# A nanobody against an antibiotic biosynthesis monooxygenase

A lone tryptophan, set on a strand among otherwise helical residues, marked the binding site on this target, an antibiotic biosynthesis monooxygenase from the FCB group of bacteria. Every structure and binding outcome here was predicted by computer rather than measured.

Target sequence: MDQSVYWNLELHIKPEKKDTLQSLIDDMSASTKENEAGTLNYEWQVNEDMTECHIFERYTDSDALMVHLGNFQANFAERFFGILDIKRWQVYGNPNDQVKETLGSMGAQFLGRAGGFSR

Starting nanobody: QVQLQESGGGLVQAGGSLRLSCAASGRTISNYPMGWFRQAPGKEREFVAAISANGGLTKYVDSVKGRFTISRDNSKNTVYLEMNSLKPEDTAVYYCGAYNPLLPYSSLGDDVDYWGQGTQVTVSS

Predicted structure:
């Protein structure tokens, strides 16, 4: 059974901070790639005028996600929320109760799988 | 559910030292920033110290800076508060707490997700 947890996090870029976003992306991506084998996708997208940012994130399981959250808190949360505001956060896959409590208290919504497949 | 249990409290003379421990069970706390708090009789619970999940960042209330040290040992699922140069005004029930790991470092204050049971520290003059 697939235990992955994943989402496309939708964010607004603070206009006065947009010139600082690329360095945050680079730093977070490098750290995540080096330290988090359980983070399978970590893909940042921005629109042409740099007003919107999306992050596609996919984690092997809930434990892998909690590792990412610990690293995020320790190293990046201050910078991240200084530049970005969460617009929409809908979580897919098979989050355990810990993930539901943690992300839900911060405004995430959870949608259950209704069908389909993944190759 | 994280269950937190403090220990190491007791009666100590002014100028003395104590080391508090907070053992976690149910879940590992290695992913959680952690804090210590205290509540004196008739007062609201106040922030004492916080430590980031990886231990790299620490924060203290001004009245304990230089005297108290927060640390963690994630392999033992435990957080510590080393208290030196204790004063009568340090008398309180001390609690540990676990923060939401999405909170930025600057927001680590009184809002914890899980609280411990508390341990009494009494500093006599």
């Amino acid at each position: 059974m697939d235990q992955s947890v994943y989402w496309n996090l939708e964010l607004h870029i603070k206009p006065e901070k947009k010139d600082t976003l690329q360095s945050l992306i680079d730093d977070m991506s490098a750290s995540t790639k080096e330290n988090e084998a359980g983070t399978l996708n970590y893909e940042w997208q921005v629109n042409e005028d740099m007003t919107e940012c999306h992050i596609f994130e996919r984690y092997t399981d809930s434990d892998a996600l909690m590792v990412h959250l610990g690293n995020f808190q320790a190293n990046f949360a201050e910078r991240f929320f200084g530049i970005l505001d969460i617009k929409r956060w809908q979580v897919y896959g098979n989050p355990n109760d810990q993930v539901k409590e943690t992300l839900g208290s911060m405004g995430a919504q959870f949608l259950g799988r209704a069908g389909g497949f993944s190759r | 559910q994280v269950q937190l249990q403090e220990s190491g409290g007791g009666l100590v003379q002014a100028g003395g030292s104590l080391r508090l421990s907070c053992a976690a069970s149910g879940r590992t706390i290695s992913n959680y920033p952690m804090g210590w708090f205290r509540q004196a009789p008739g007062k609201e619970r106040e922030f004492v110290a916080a430590i980031s999940a990886n231990g790299g960042l620490t924060k203290y209330v001004d009245s304990v800076k230089g005297r108290f040290t927060i640390s963690r040992d994630n392999s033992k699922n435990t957080v510590y508060l080393e208290m030196n140069s204790l004063k009568p005004e340090d008398t309180a029930v001390y609690y540990c707490g676990a923060y939401n790991p999405l909170l930025p470092y600057s927001s680590l204050g009184d809002d914890v997700d899980y609280w411990g049971q508390g341990t009494q520290v009494t500093v006599s003059s």

Numbering runs sequentially along each chain, not by an antibody scheme.

At the start, the binder's CDR3 loop placed L102 against that tryptophan, W89, and its hydrophobic neighbours. CDR1 reached the target's M66, Q98 and E101, while CDR2 lay along the helix carrying G70 and A74.

## CDR3 and the edge of CDR2

The first mutant, L57->V/N100->S/L102->R, had far weaker predicted binding than the start. The binder's N100 had hydrogen-bonded to the target's S105 and T102 backbone, with L102 in the hydrophobic pocket alongside. The mutant could not be placed reliably. Burying a charged arginine was a plausible cause, though the mutations were not separated.

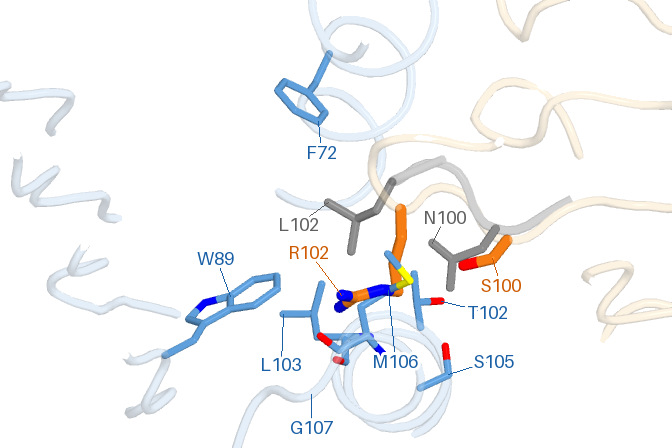
L102->R/N100->S laid onto the earlier pose near target F72, W89 and S105, with old side chains gray, new ones orange and target residues blue. Only one of the repeated predictions is pictured each time, with dashes for its possible hydrogen bonds; only those that persist from model to model count as bonds in the text.

With L57->K/Y99->F/Y105->L, predicted binding became far stronger. The binder's L57 had only grazed target A74, whereas lysine hydrogen-bonded to its backbone, something a leucine side chain cannot do. Binder position 99 still made no steady contact, 105 still brushed target Q73 and E78, and L102 lost its contact with target L103. The new bond was the likeliest explanation, and all three mutations were carried forward.

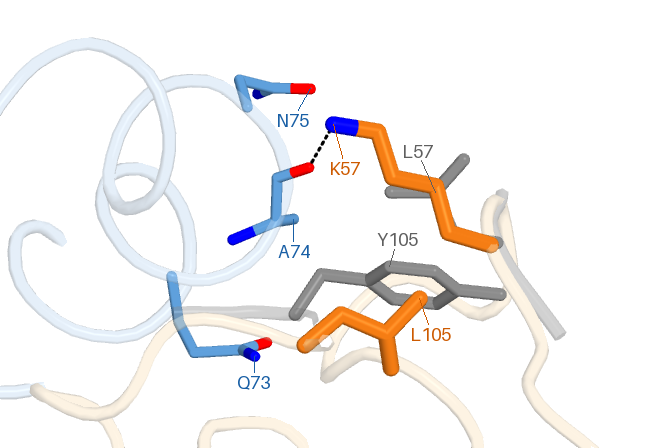
L57->K/Y105->L beside target Q73, A74 and N75.

L102->F/L105->G/L108->P left predicted binding much weaker than in the best design so far. Of these binder leucines, only L102 had been firmly engaged, against target F72, W89 and M106. No dependable pose emerged. Phenylalanine may have fitted the pocket poorly, or glycine and proline may have disturbed the loop.

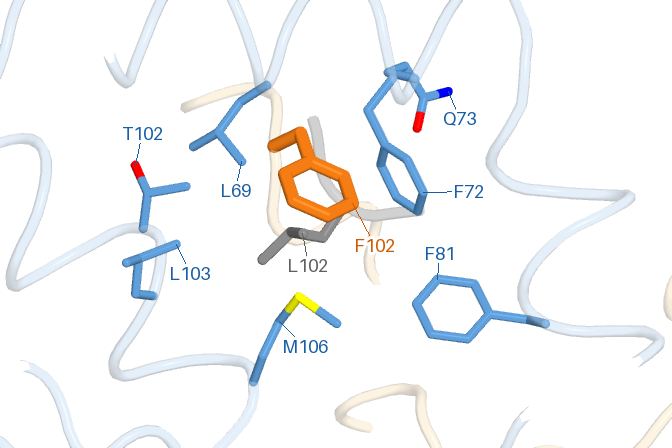
L102->F among target L69, F72, F81 and M106.

## The loops around the hydrophobic pocket

Predicted binding was also far weaker for Y32->F/S52->A/P101->L. Without its hydroxyl, binder residue 32 lost its hydrogen bond to target Q98, and A52 merely brushed target Q73 where serine had rested against A74. Leucine at 101 kept target L69 but traded T102 for G70 and Q73. The binder's A53 and N54 lost their hold on that helix, suggesting that CDR2 had been nudged away.

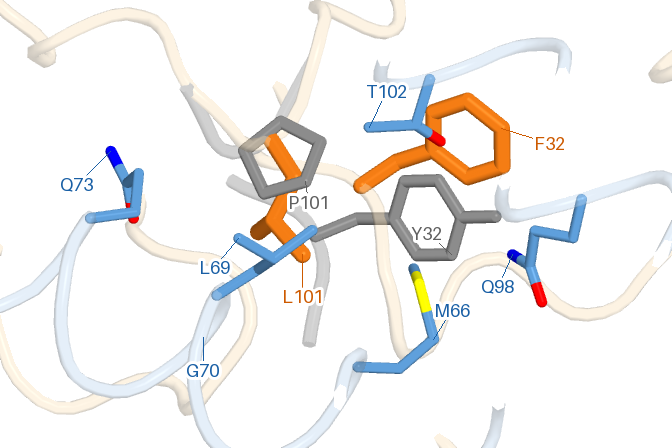
P101->L/Y32->F with target L69, G70, Q73 and Q98.

N54->S/N100->Y weakened predicted binding. The nanobody adopted a different pose: residue 100 left target T102, S105 and M106 for E78 and F81, while residue 54 moved from target A74 to a backbone hydrogen bond with S105. Perhaps tyrosine could not reproduce the compact hydrogen bonding of asparagine.

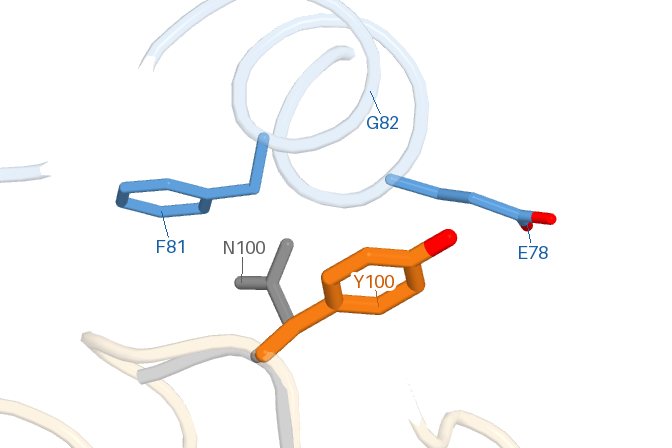
N100->Y near target E78 and F81, with the old binder laid onto the new pose.

For Y32->I/L102->I, the prediction was much weaker binding. The binder's I102 still sat in the pocket, touching W89 and its neighbours, but I32 could not hydrogen-bond to target Q98. Bonds from the binder's K57, N100 and S106 to the target's A74, T102 and E78, respectively, vanished too. Filling the pocket apparently did not make up for these polar losses.

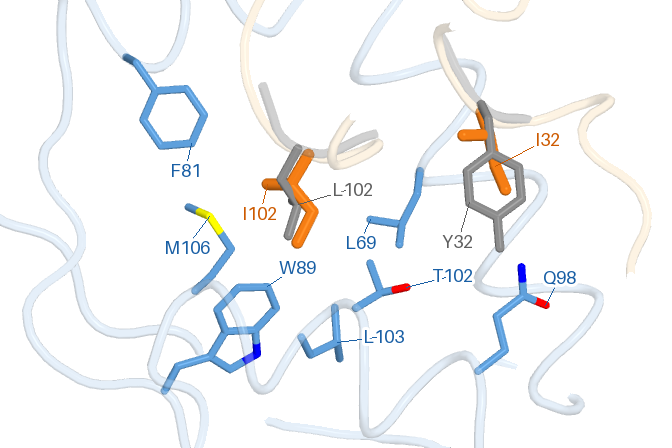
L102->I/Y32->I with target L69, F81, W89, Q98 and M106.

## The helical stretch from G70 to F81

P104->K/S106->R sharply weakened predicted binding. The binder's P104 had nestled against target A77, E78 and F81, and S106 had hydrogen-bonded to E78. Positive charges might seem to suit that glutamate, yet the model found no convincing arrangement. Proline's rigidity and serine's small size may have mattered more than charge.

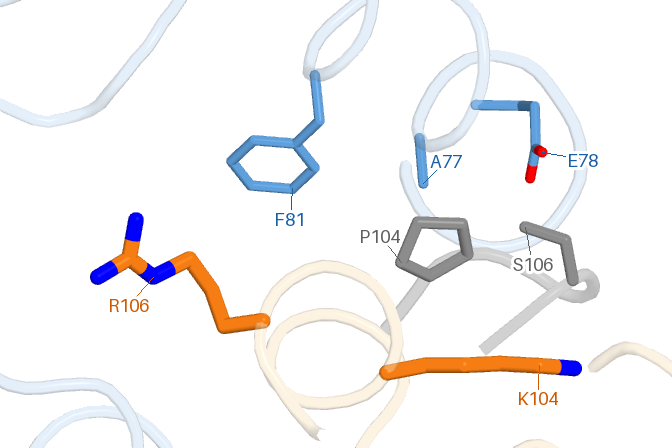
P104->K/S106->R laid onto the earlier pose beside target A77, E78 and F81.

S52->A/K57->R strengthened predicted binding. Where lysine had bonded to the backbone of target A74, arginine reached that of Q73 as well, plausibly because its broad guanidinium group can span neighbouring carbonyls. The binder's A52 only skimmed the helix that serine had leaned on, while N31 gained contact with target G70, and P101 with target Q73. Neither mutation was tested alone, and both joined the best design so far.

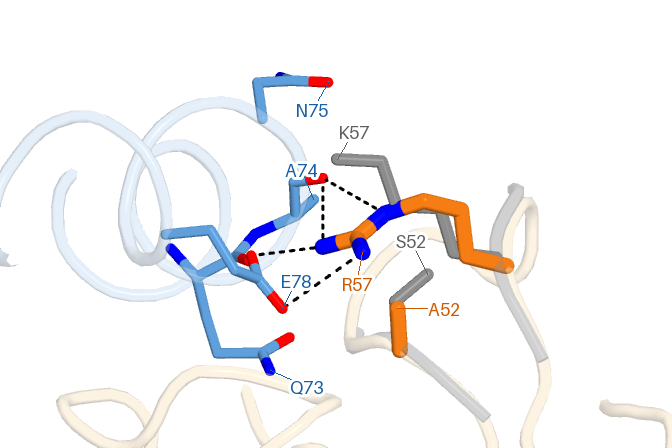
K57->R/S52->A beside target Q73, A74, N75 and E78.

Far weaker predicted binding followed R27->S/N54->K/S106->R. The binder's R27 had formed a salt bridge with target E101, N54 had lain against target A74, and S106 had bonded to target E78. With all three loops altered and the pose uncertain, no single mutation could be blamed.

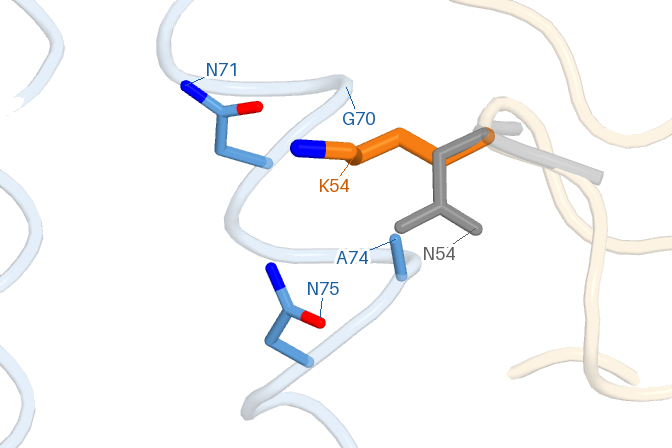
N54->K laid onto the earlier pose near target G70, N71, A74 and N75.

## CDR1 and the neighbouring pocket

R27->K/N31->Y/P101->L made predicted binding much weaker. Lysine kept the salt bridge to target E101 but let go of Q98, and Y31 touched target M66 and Q98 instead of M66 and G70. The binder's Y32 left target M66 and switched its hydrogen bond from Q98 to E101. As before, L101 reached target G70 while the binder's A53 lost it, suggesting that leucine crowded CDR2.

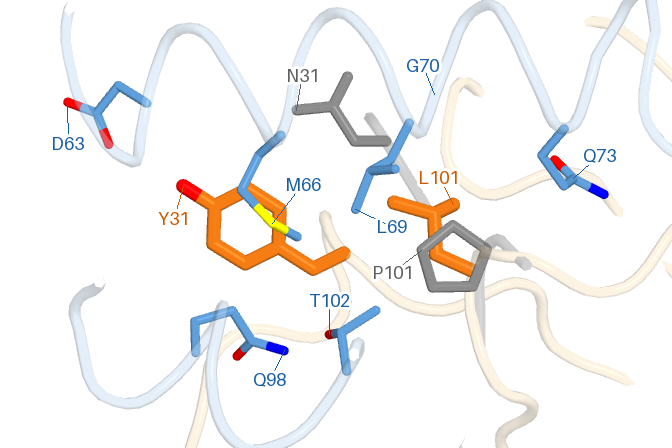
P101->L/N31->Y with target M66, L69, G70, Q73 and Q98.

After N31->D/Y32->S, binding was predicted to be far weaker. Both original residues had rested on target M66, with N31 also touching G70 and Y32 bonding to Q98. The mutant had no trustworthy pose. Serine was probably too short to replace tyrosine, and aspartate brought charge to a largely nonpolar patch.

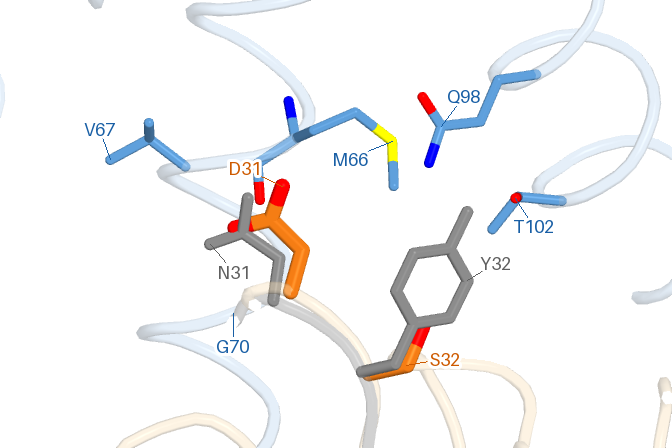
N31->D/Y32->S near target M66, V67, G70 and Q98.

A52->I/L102->Q greatly weakened predicted binding, and the nanobody's placement became uncertain. Glutamine offered a polar amide to target F72, W89 and M106, where leucine had supplied hydrocarbon. Isoleucine also added bulk where alanine had lightly touched target Q73 and A74, so either mutation could have contributed.

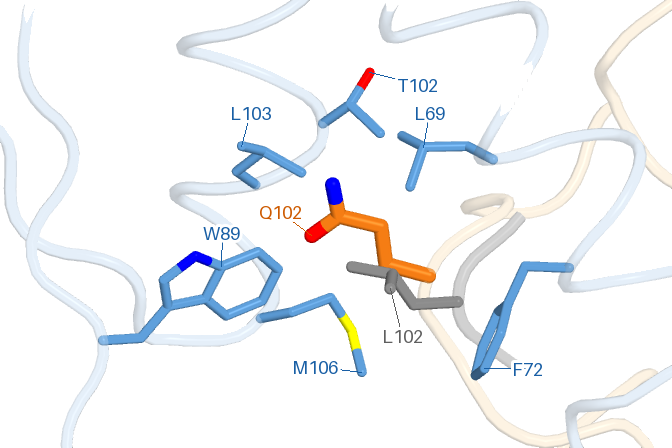
L102->Q laid onto the earlier pose among target L69, F72, W89 and M106.

The mutant N31->H/R57->I/N100->K showed much weaker predicted binding. It gave no reliable complex to inspect. However, isoleucine could not supply arginine's bonds to target Q73 and A74, lysine was unlikely to mimic asparagine at target T102 and S105, and histidine put a ring beside target M66 and G70.

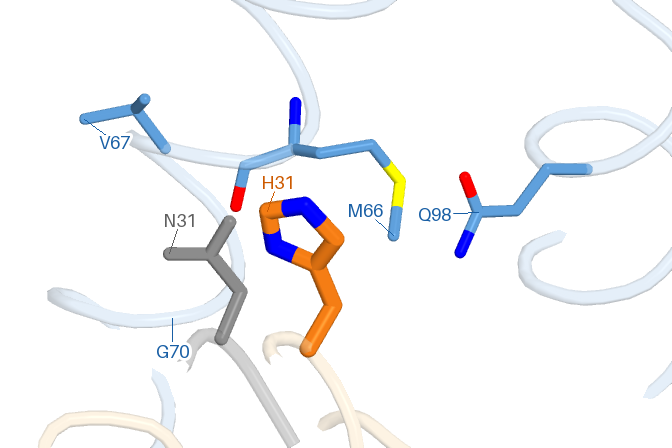
N31->H beside target M66, V67, G70 and Q98.

## CDR2 and the helix beneath it

With A53->L/S106->T/D113->G, predicted binding was far weaker. The binder's A53 had sat against target G70, its backbone bonded to Q73, so leucine may have lacked room. Its S106 had bonded to target E78, while D113 had scarcely met target S105. The pose was unresolved, leaving the cause open.

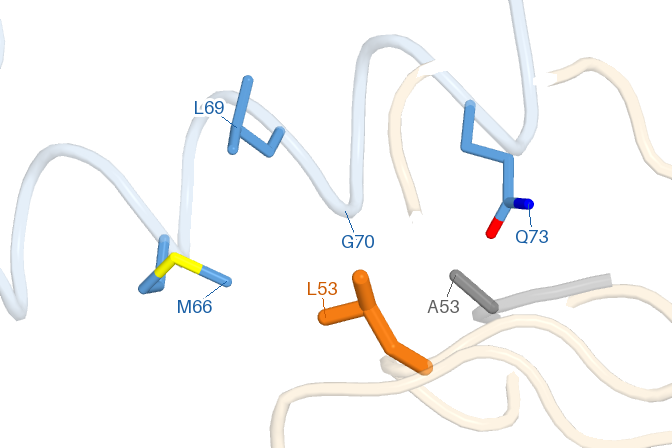
A53->L near target M66, L69, G70 and Q73.

R57->K/P104->E gave much weaker predicted binding, without a settled pose. Lysine undid the arginine that had bonded to target Q73 and A74, but it had been tolerated earlier. That cast more suspicion on glutamate, which replaced proline's contact with target A77, E78 and F81 with a negative charge beside E78.

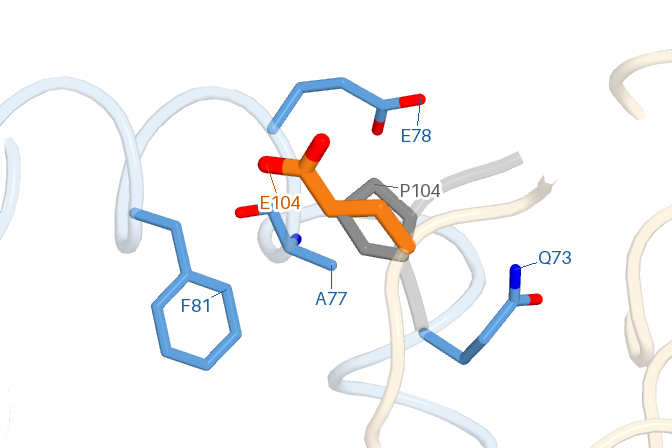
P104->E laid onto the earlier pose beside target Q73, A77, E78 and F81.

Predicted binding for N31->K/N54->V/R57->K was far weaker. The binder's K31 kept target M66 but exchanged G70 for V67, V54 only grazed the helix around target A74, and K57 made no lasting contact. The binder's Y32 and A53 also slipped off target M66 and G70, respectively, consistent with a looser grip along the helix.

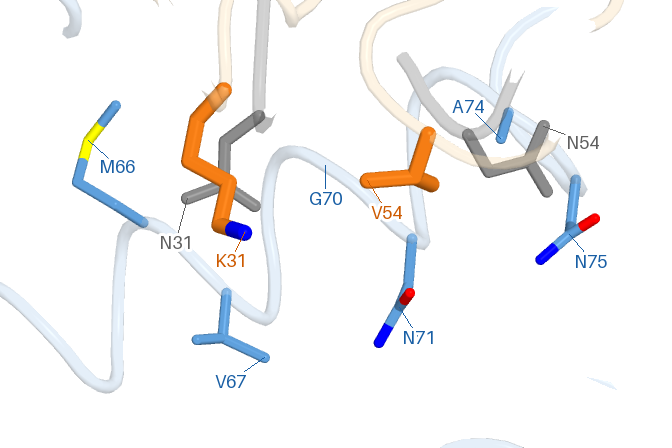
N31->K/N54->V with target M66, V67, G70, N71 and A74.

## The whole interface

The best design overall came from the S52->A/K57->R mutant. It carried S52->A/L57->R/Y99->F/Y105->L relative to the start, with far stronger predicted binding and a confidently modelled interface.

Final sequence: QVQLQESGGGLVQAGGSLRLSCAASGRTISNYPMGWFRQAPGKEREFVAAIAANGGRTKYVDSVKGRFTISRDNSKNTVYLEMNSLKPEDTAVYYCGAFNPLLPLSSLGDDVDYWGQGTQVTVSS

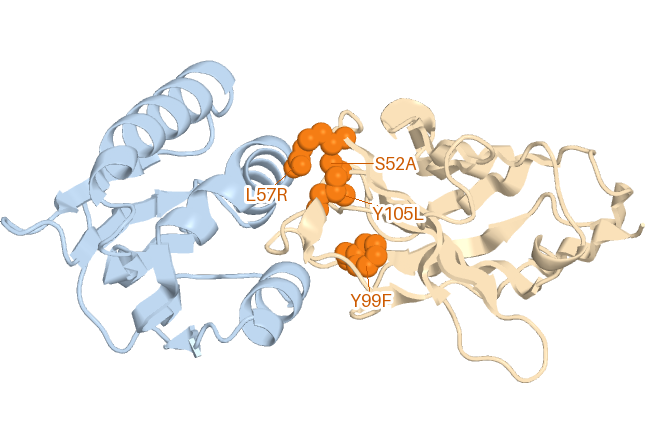
The final complex, with the target pale blue, the binder pale orange and side chains that differ from the start as orange spheres.

So what did this target want? Because mutations always came in groups, the lessons for individual positions were inferences. At the centre, the predictions favored leucine at binder position 102 against target F72, W89 and M106. Around it they favored a compact hydrogen-bonding N100, prolines at 101 and 104, and a small hydroxyl at 106 for target E78.

In CDR2, they favored small residues at 52 and 53, asparagine at 54, and a long hydrogen-bond donor at 57, preferably arginine, for the backbone of target Q73 and A74. In CDR1, they favored R27 for target E101, N31 for target M66 and G70, and Y32 for target Q98.

The predictions argued against polar or charged side chains in the pocket, extra bulk against the helix, and losing the CDR3 prolines or the Y32 hydroxyl. Even hydrophobic replacements for the binder's L102 appeared only in mutants predicted to bind far more weakly.